# Mutants of a minibinder against a MafI family immunity protein

The target is a MafI family immunity protein from Streptomycetaceae, and the sequence used may represent a single domain. Its site is a largely helical surface on which acidic side chains surround a small nonpolar patch.

Target sequence: MARPCSPPCREIVSMPAAYPSLTRALAEALVDVLWFIDGCEDEQMDPDDAVKVLEGVAYIVSNLSREQRDEFLDLLGTMAREEADPSRRAFLEEFPDDFGLVEDAV

Starting minibinder, 72 residues: QYHKVYEFLKYYDRFSKKEKKRFKELFNKIKELISILEKNKSLSIKRRRELKRSIKWYHKFLKKYVKKALSQ

Predicted starting complex, target first:
């Protein structure tokens, strides 16, 4: 018997693996979602709602271990170097500071 | 520096009617957050960091209006 339906998600597409790791694929997915939110006009998404989502992501990211943070920083750096669109590349380059991967000097 | 957000007000007259309304809403929100941060000395380190990040993001959203005005 079929199980109750799952929540909707991106279609699972049977494609050759394009990513070097699951971690890289998930980082790319996260960046895509956040890039979309960053690019929304106020009519598309209430800025208060956008800030809540961004705060939720930053909370998780800022609590990564040092090793996890360094791994994520390396991924973001690689993604930025490979990014052809100047605006998206800038977003990737600013991501560590904006999301708390770089500790503020006190 | 939180005072940087007040510099955006000099571009306010360049905004469309719709943009003025939304800018004002965001500006009032960032002012509220700054007030909480400055007036509440008993906030935890964690809560203070959260407020500073929120202020940064509202500042970024407000800056979009200024960038648009400057590109005109």
């Amino acid at each position: 018997m079929a199980r109750p339906c799952s929540p909707p998600c991106r279609e699972i597409v049977s494609m050759p693996a394009a990513y070097p790791s699951l971690t890289r694929a998930l980082a790319e997915a996260l960046v895509d979602v956040l890039w979309f939110i960053d690019g929304c006009e106020d009519e598309q998404m209430d800025p208060d709602d956008a800030v809540k989502v961004l705060e939720g992501v930053a909370y998780i990211v800022s609590n990564l271990s040092r090793e996890q943070r360094d791994e994520f920083l390396d991924l973001l750096g690689t993604m930025a170097r490979e990014e052809a669109d100047p605006s998206r590349r800038a977003f990737l380059e600013e991501f560590p500071d904006d999301f708390g991967l770089v500790e503020d000097a006190v | 520096q939180y005072h940087k957000v007040y510099e955006f007000l000099k571009y306010y007259d360049r905004f469309s009617k719709k943009e003025k309304k939304r800018f004002k809403e965001l500006f009032n929100k960032i002012k509220e957050l700054i007030s909480i941060l400055e007036k509440n000395k008993s906030l935890s380190i964690k809560r203070r960091r959260e407020l500073k990040r929120s202020i940064k993001w509202y500042h970024k959203f407000l800056k979009k209006y200024v960038k648009k005005a400057l590109s005109q």

All structures and binding effects described here are computed predictions that still require experimental testing.

Initially, the binder's third helix lays Trp57, Tyr58 and Phe61 around target Val51, while its second helix reaches target Asp42, Glu43 and Pro47. Every mutation is in the binder, and each mutant is compared with the current lead, the best design up to that point.

## Arginines 49 and 53 to glutamine

Changing arginines 49 and 53 to glutamine is favored by the calculation, and this mutant becomes the current lead. In the third helix, Gln53 trades packing against target Ala58 for a hydrogen bond to the backbone of target Phe99. Position 49, previously without a steady partner, now grazes the target. Neither mutation can be credited alone.

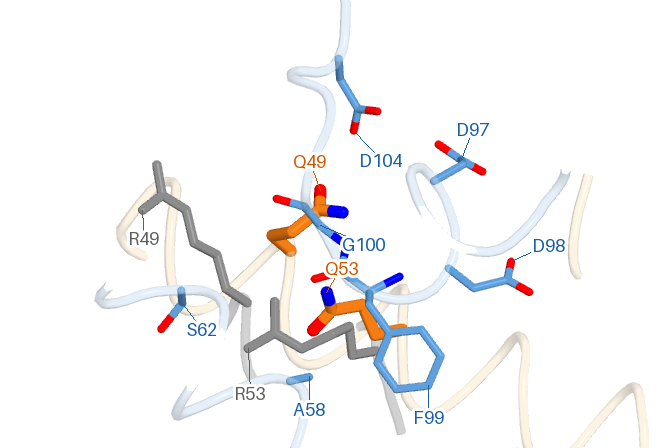
Arginines 49 and 53 to glutamine near target Ala58, Asp97 and Phe99, with old side chains gray, new ones orange and target residues blue. The close-ups each come from a single predicted structure, whose polar contacts are dashed; the text goes by what most predictions agree on, which may be fewer bonds.

## Tryptophan 57 to arginine

The calculation disfavors tryptophan 57 to arginine. Arginine still lies against target Val51, Leu54 and Glu55 but loses Ala58 and Phe99, suggesting that its slender chain covers this patch less well than the broad indole ring.

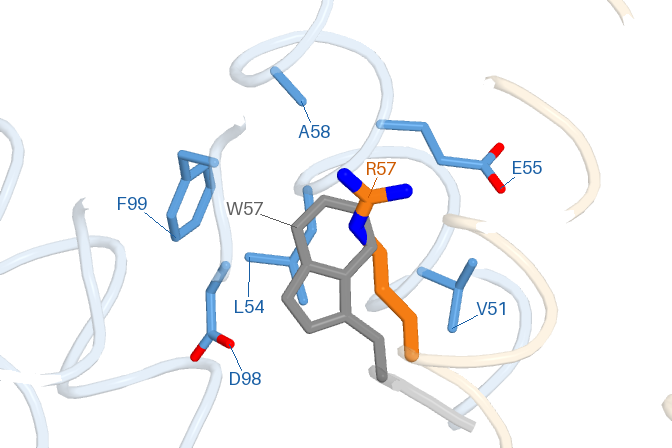
Tryptophan 57 to arginine beside target Val51, Leu54, Glu55, Ala58 and Phe99.

## Tyrosine 58 to phenylalanine, lysine 64 to valine

Together, tyrosine 58 to phenylalanine and lysine 64 to valine are strongly disfavored. In the current lead, Tyr58 hydrogen-bonds to target Asp48, and Lys64 to the backbone of target Asp38 and Cys40. Neither new side chain can make such bonds, a plausible cost, although the mutant cannot be placed reliably on the target.

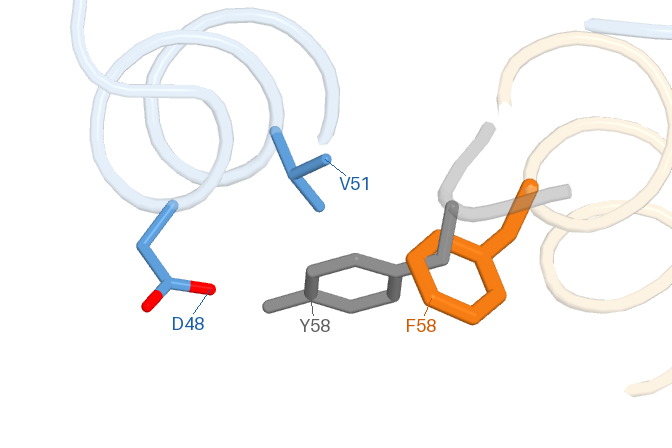
Tyrosine 58 to phenylalanine, overlaid on the earlier design's pose, with target Asp48 and Val51.

## Lysine 46 to arginine, tyrosine 58 to serine

Pairing lysine 46 to arginine with tyrosine 58 to serine is also heavily disfavored, and the binding geometry is uncertain. Lys46, in the third helix, only skims the target, whereas Tyr58 rests against target Asp48 and Val51. Two poor results without Tyr58 suggest that it matters, though neither isolates it.

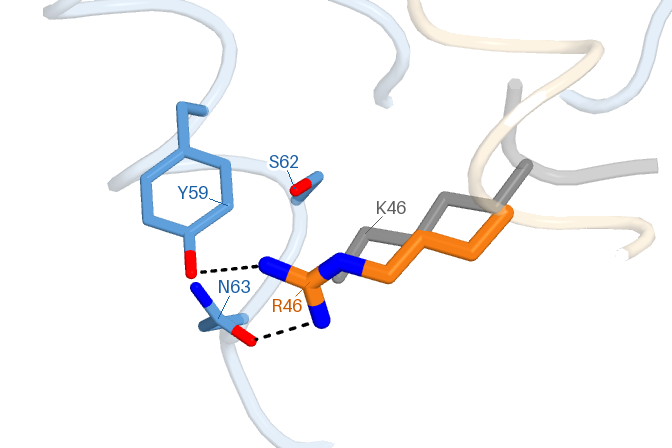
Lysine 46 to arginine near target Tyr59, Ser62 and Asn63.

## Leucine 26 to methionine

Leucine 26 to methionine is disfavored by the calculation. Both side chains reach from the second helix to target Pro47, but binder Phe61 loses its contact with that proline and Arg22 stops packing against target Asp42. The longer methionine may unsettle its neighbors without adding an interaction.

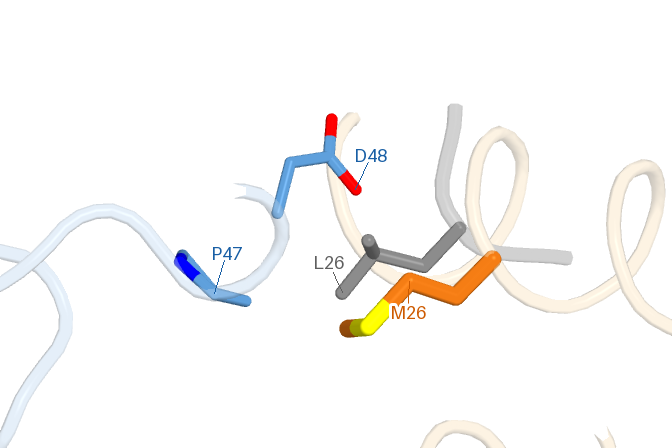
Leucine 26 to methionine beside target Pro47 and Asp48.

## Arginine 22 to isoleucine, lysine 52 to aspartate, serine 54 to arginine

The calculation disfavors the combination of arginine 22 to isoleucine, lysine 52 to aspartate and serine 54 to arginine. In the current lead, Arg22 hydrogen-bonds to the backbone of target Asp42, Ser54 bonds to target Glu55, and Lys52 brushes target Asp104. Disturbing these bonds or adding a carboxylate near an acidic surface could be costly, but no dependable model of the complex emerges to show which.

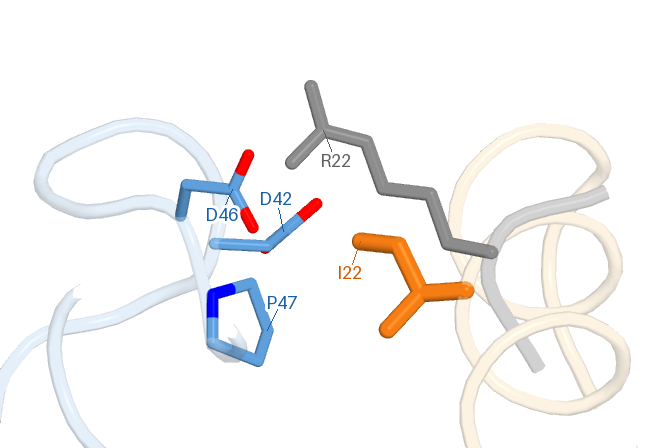
Arginine 22 to isoleucine near target Asp42, Asp46 and Pro47.

## Glutamate 25 to lysine, phenylalanine 61 to tyrosine

Glutamate 25 to lysine with phenylalanine 61 to tyrosine is favored, and both are carried forward. Glu25, in the second helix, has no steady partner, whereas Lys25 forms salt bridges with target Asp46 and Asp48. Tyr61 preserves the ring's packing against target Pro47, Ala50 and Val51. Charge reversal is the more evident explanation, but it is not tested separately.

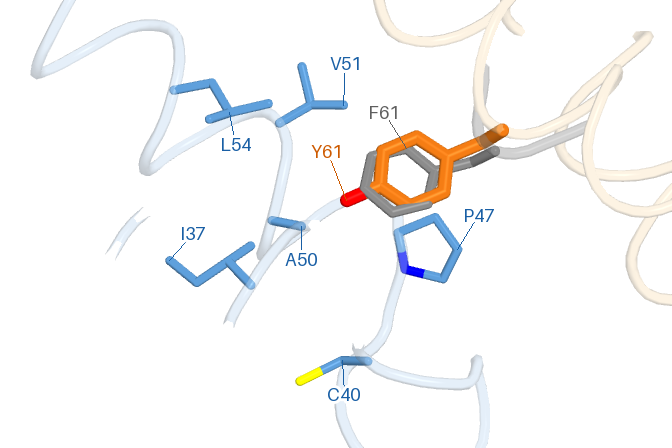
Phenylalanine 61 to tyrosine among target Pro47, Ala50, Val51 and Leu54.

## Tryptophan 57 to arginine alongside Lys25 and Tyr61

On the updated lead, tryptophan 57 to arginine is again disfavored. Arginine gains a hydrogen bond to the backbone of target Asp98 but gives up target Val51, Ala58 and Phe99. The new bond apparently fails to repay the lost packing, and binder Arg22 and Lys25 each lose a salt bridge too.

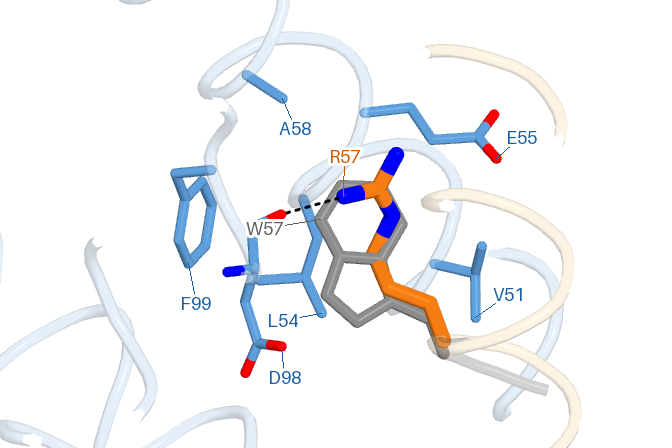
Tryptophan 57 to arginine with target Val51, Leu54, Glu55 and Asp98.

## Arginine 22 to methionine, lysine 56 to arginine, lysine 64 to histidine

The mutant combining arginine 22 to methionine, lysine 56 to arginine and lysine 64 to histidine is disfavored. Position 22 exchanges a salt bridge with target Glu43 for packing against target Pro47, and position 56 moves its bridge from target Asp97 to Asp98. His64 loses the backbone bond to target Asp38. Removing two positive charges probably suits this acidic site poorly.

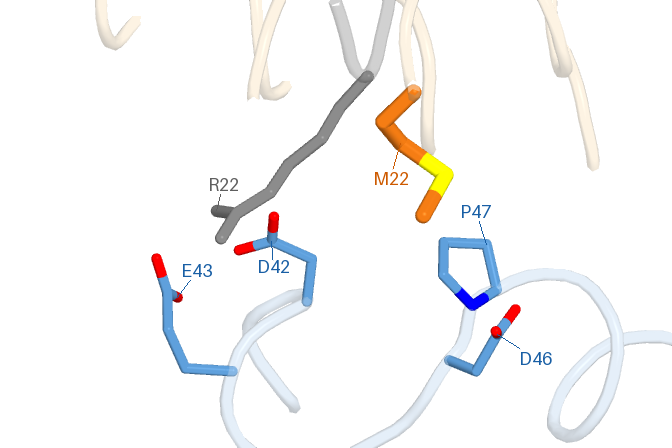
Arginine 22 to methionine near target Asp42, Glu43 and Pro47.

## Glutamine 53 to histidine

The calculation strongly disfavors glutamine 53 to histidine. Gln53 by now makes only glancing contacts around target Phe99, and histidine merely brushes target Gly100. Elsewhere, Arg22 loses its bridge to target Glu43 and Trp57 shifts from target Glu55 to Asp98. These modest changes do not explain so large an effect.

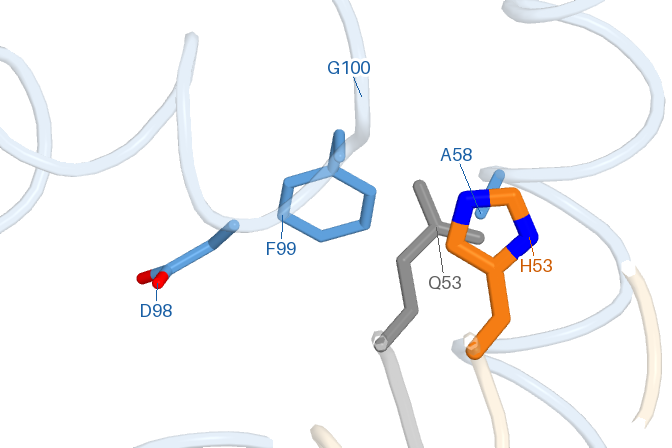
Glutamine 53 to histidine beside target Ala58, Asp98, Phe99 and Gly100.

## Tyrosine 61 to isoleucine

Tyrosine 61 to isoleucine is disfavored, so tyrosine stays. Isoleucine retains target Pro47 but not Ala50 or Val51, suggesting that a short, branched side chain spans this surface less well than an aromatic ring.

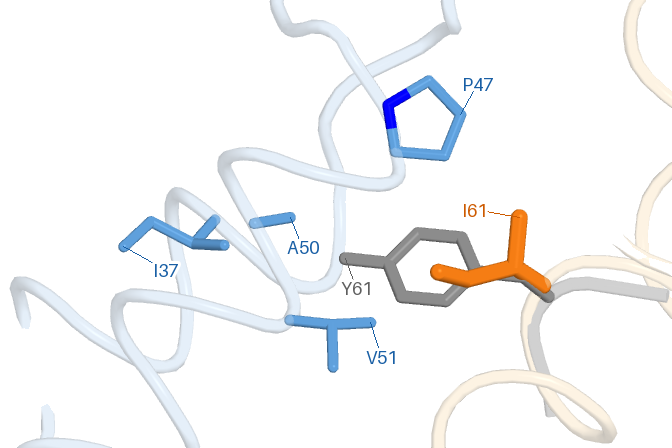
Tyrosine 61 to isoleucine with target Pro47, Ala50 and Val51.

## Leucine 26 to asparagine, glutamine 53 to arginine, tryptophan 57 to arginine

The calculation favors leucine 26 to asparagine, glutamine 53 to arginine and tryptophan 57 to arginine together, making this mutant the current lead. Both arginines form salt bridges with target Glu55. Arg57 also lies against target Val51 and Leu54 and hydrogen-bonds to the backbone of target Asp98, while Asn26 only grazes target Pro47. Elsewhere, Arg22 gains a bridge to target Asp42 and Lys46 a hydrogen bond to target Asn63.

Arg57 is disfavored twice as a single mutation, in both cases without a bridge to target Glu55. Its value therefore seems to depend on its neighbors, plausibly Arg53 one helical turn away, although the three contributions are not separated.

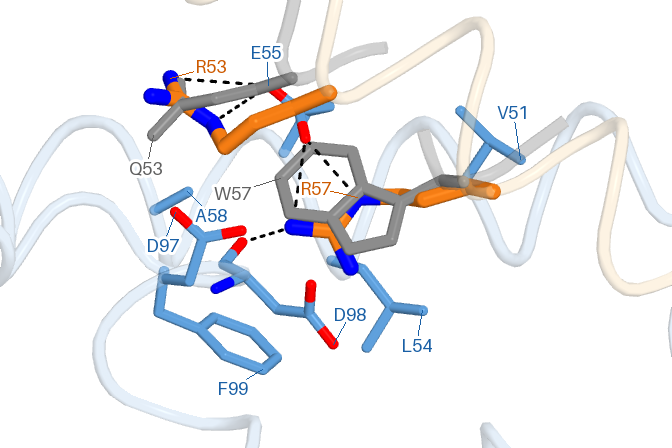
Tryptophan 57 and glutamine 53 to arginine near target Val51, Leu54, Glu55 and Asp98.

## Arginine 57 to tyrosine

Arginine 57 to tyrosine is disfavored by a wide margin. The ring keeps contact with target Val51 and Leu54, but the bond to target Asp98 and both bridges to target Glu55 disappear, including that from the unchanged Arg53. This supports the inference that the arginines work as a pair.

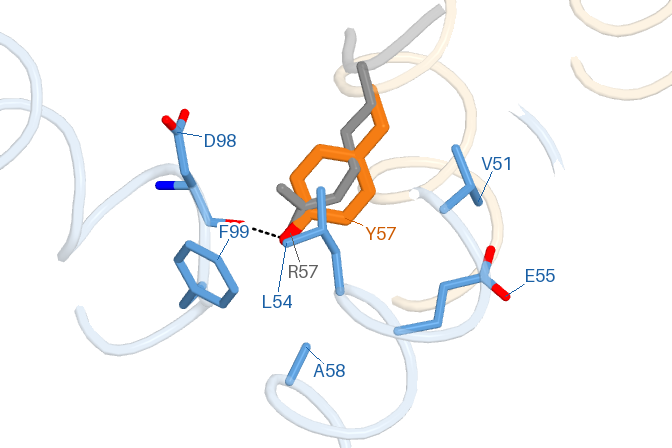
Arginine 57 to tyrosine beside target Val51, Leu54, Glu55 and Asp98.

## Asparagine 26 to arginine

Asparagine 26 to arginine is favored and joins the current lead. Where asparagine hardly reaches the target, arginine rests against target Pro47 and forms a salt bridge with target Asp46. This union of packing and charge, which methionine cannot offer, may explain the gain. Binder Lys25 loses both its bridges, while Lys64 gains bonds to target Cys40 and Asp42.

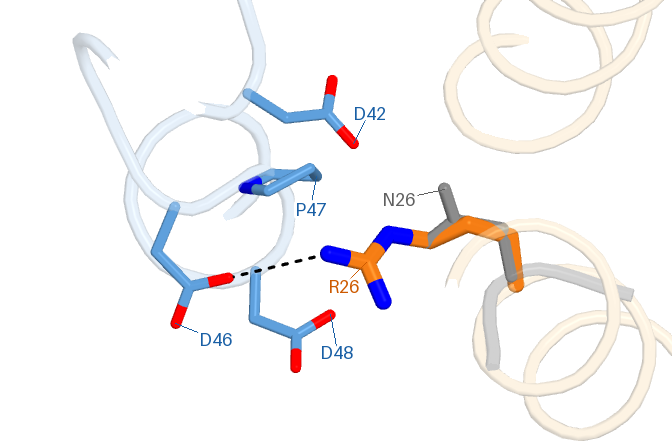
Asparagine 26 to arginine with target Asp42, Asp46, Pro47 and Asp48.

## Lysine 21 to phenylalanine

The calculation is essentially indifferent to lysine 21 to phenylalanine, and lysine is retained. Neither side chain at this second-helix position makes steady contact with the target.

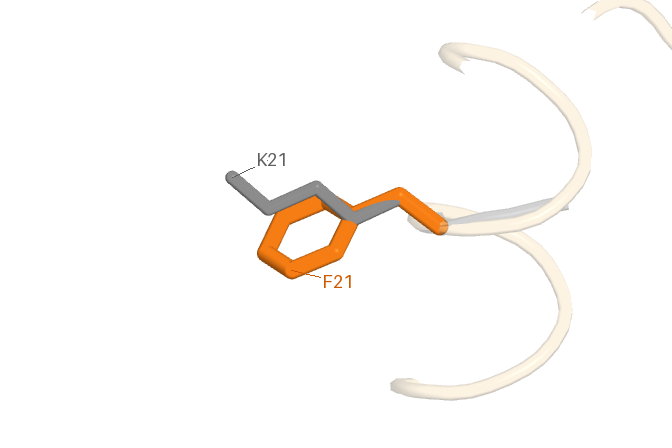
Lysine 21 to phenylalanine, with no target residue near enough to draw.

## Phenylalanine 8 to leucine

Phenylalanine 8 to leucine is favored by the calculation and is kept. Neither residue engages the target from this position in the first helix, and Arg22 and Lys64 both lose interactions with target Asp42. The contacts do not explain the gain; altered packing within the binder is one possibility.

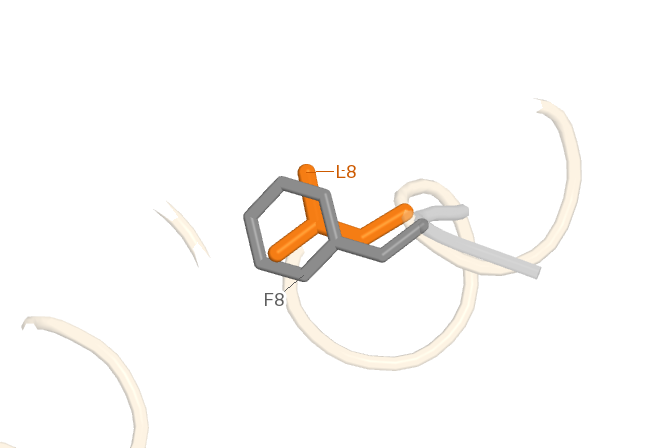
Phenylalanine 8 to leucine, with no target residue within drawing range.

## Arginine 22 to asparagine, lysine 56 to tyrosine, lysine 64 to methionine

Combining arginine 22 to asparagine, lysine 56 to tyrosine and lysine 64 to methionine is strongly disfavored. Position 22 remains marginal, but position 56 loses its salt bridge with target Asp98 and position 64 its backbone bond to target Cys40. The loss of three positive charges probably also weakens the predicted attraction to the site.

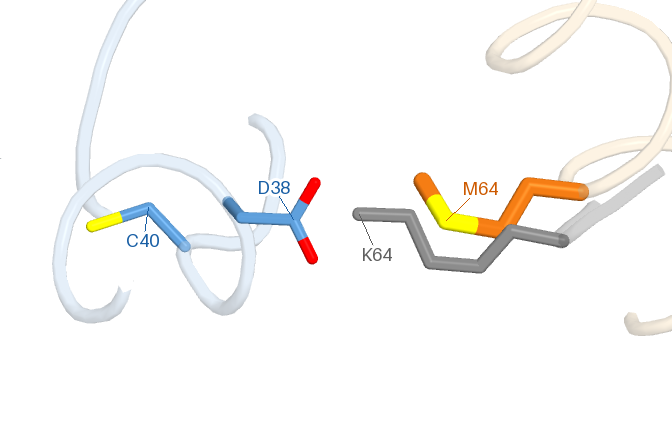
Lysine 64 to methionine near target Asp38 and Cys40.

## Lysine 46 to glutamine, tyrosine 65 to histidine, lysine 68 to asparagine

The calculation heavily disfavors lysine 46 to glutamine with tyrosine 65 to histidine and lysine 68 to asparagine. Gln46 loses the hydrogen bond to target Asn63, and His65 loses both bonding and packing with target Asp42. Asn68 replaces a salt bridge to target Glu41 with a hydrogen bond. Both ends of the third helix appear less well anchored, though no single mutation can be blamed.

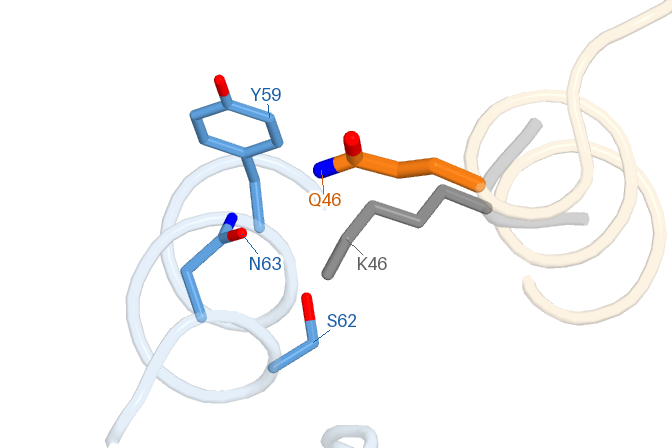
Lysine 46 to glutamine beside target Tyr59, Ser62 and Asn63.

## The final design and the target's preferences

The best design overall is the lead obtained with phenylalanine 8 to leucine. It differs from the start by Leu8, Lys25, Arg26, Gln49, Arg57 and Tyr61, with position 53 restored to arginine. The calculation strongly favors it over the start, and its interface is predicted with confidence.

Final sequence: QYHKVYELLKYYDRFSKKEKKRFKKRFNKIKELISILEKNKSLSIKRRQELKRSIKRYHKYLKKYVKKALSQ

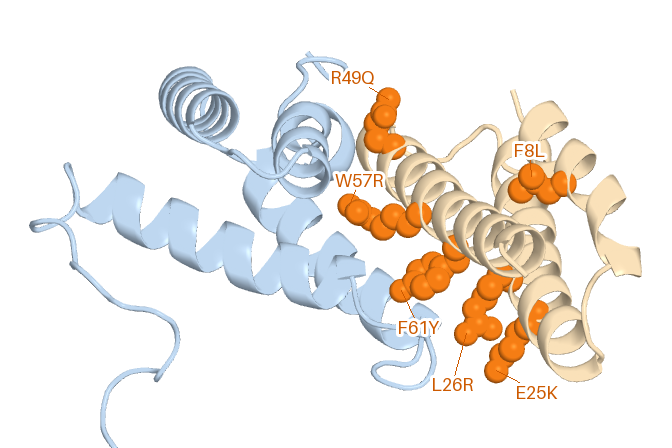
The final complex, with the target pale blue, the binder pale orange and side chains that differ from the start as orange spheres.

The predictions favor long, positively charged side chains that reach specific target carboxylates. Binder Arg53 and Arg57 share target Glu55, with Arg57 also covering target Val51 and Leu54, while binder Arg26 engages target Asp46 and Pro47. Binder Lys56, Lys60 and Lys68 pair with target Asp98, Asp38 and Glu41, respectively, and binder Lys46 and Lys64 add hydrogen bonds.

Among these charges, the predictions favor an aromatic ring at binder position 61 against target Pro47. They also appear to favor tyrosines at 58 and 65 that bond to target Asp48 and Asp42, though that evidence comes from combined mutations. Changes to avoid include stripping several basic residues at once, shrinking the ring at 61 to isoleucine, and placing histidine at 53 or methionine at 26. Positions 53 and 57 are best chosen together: tryptophan at 57 is preferred to arginine beside Gln53, whereas arginine is much preferred to tyrosine beside Arg53.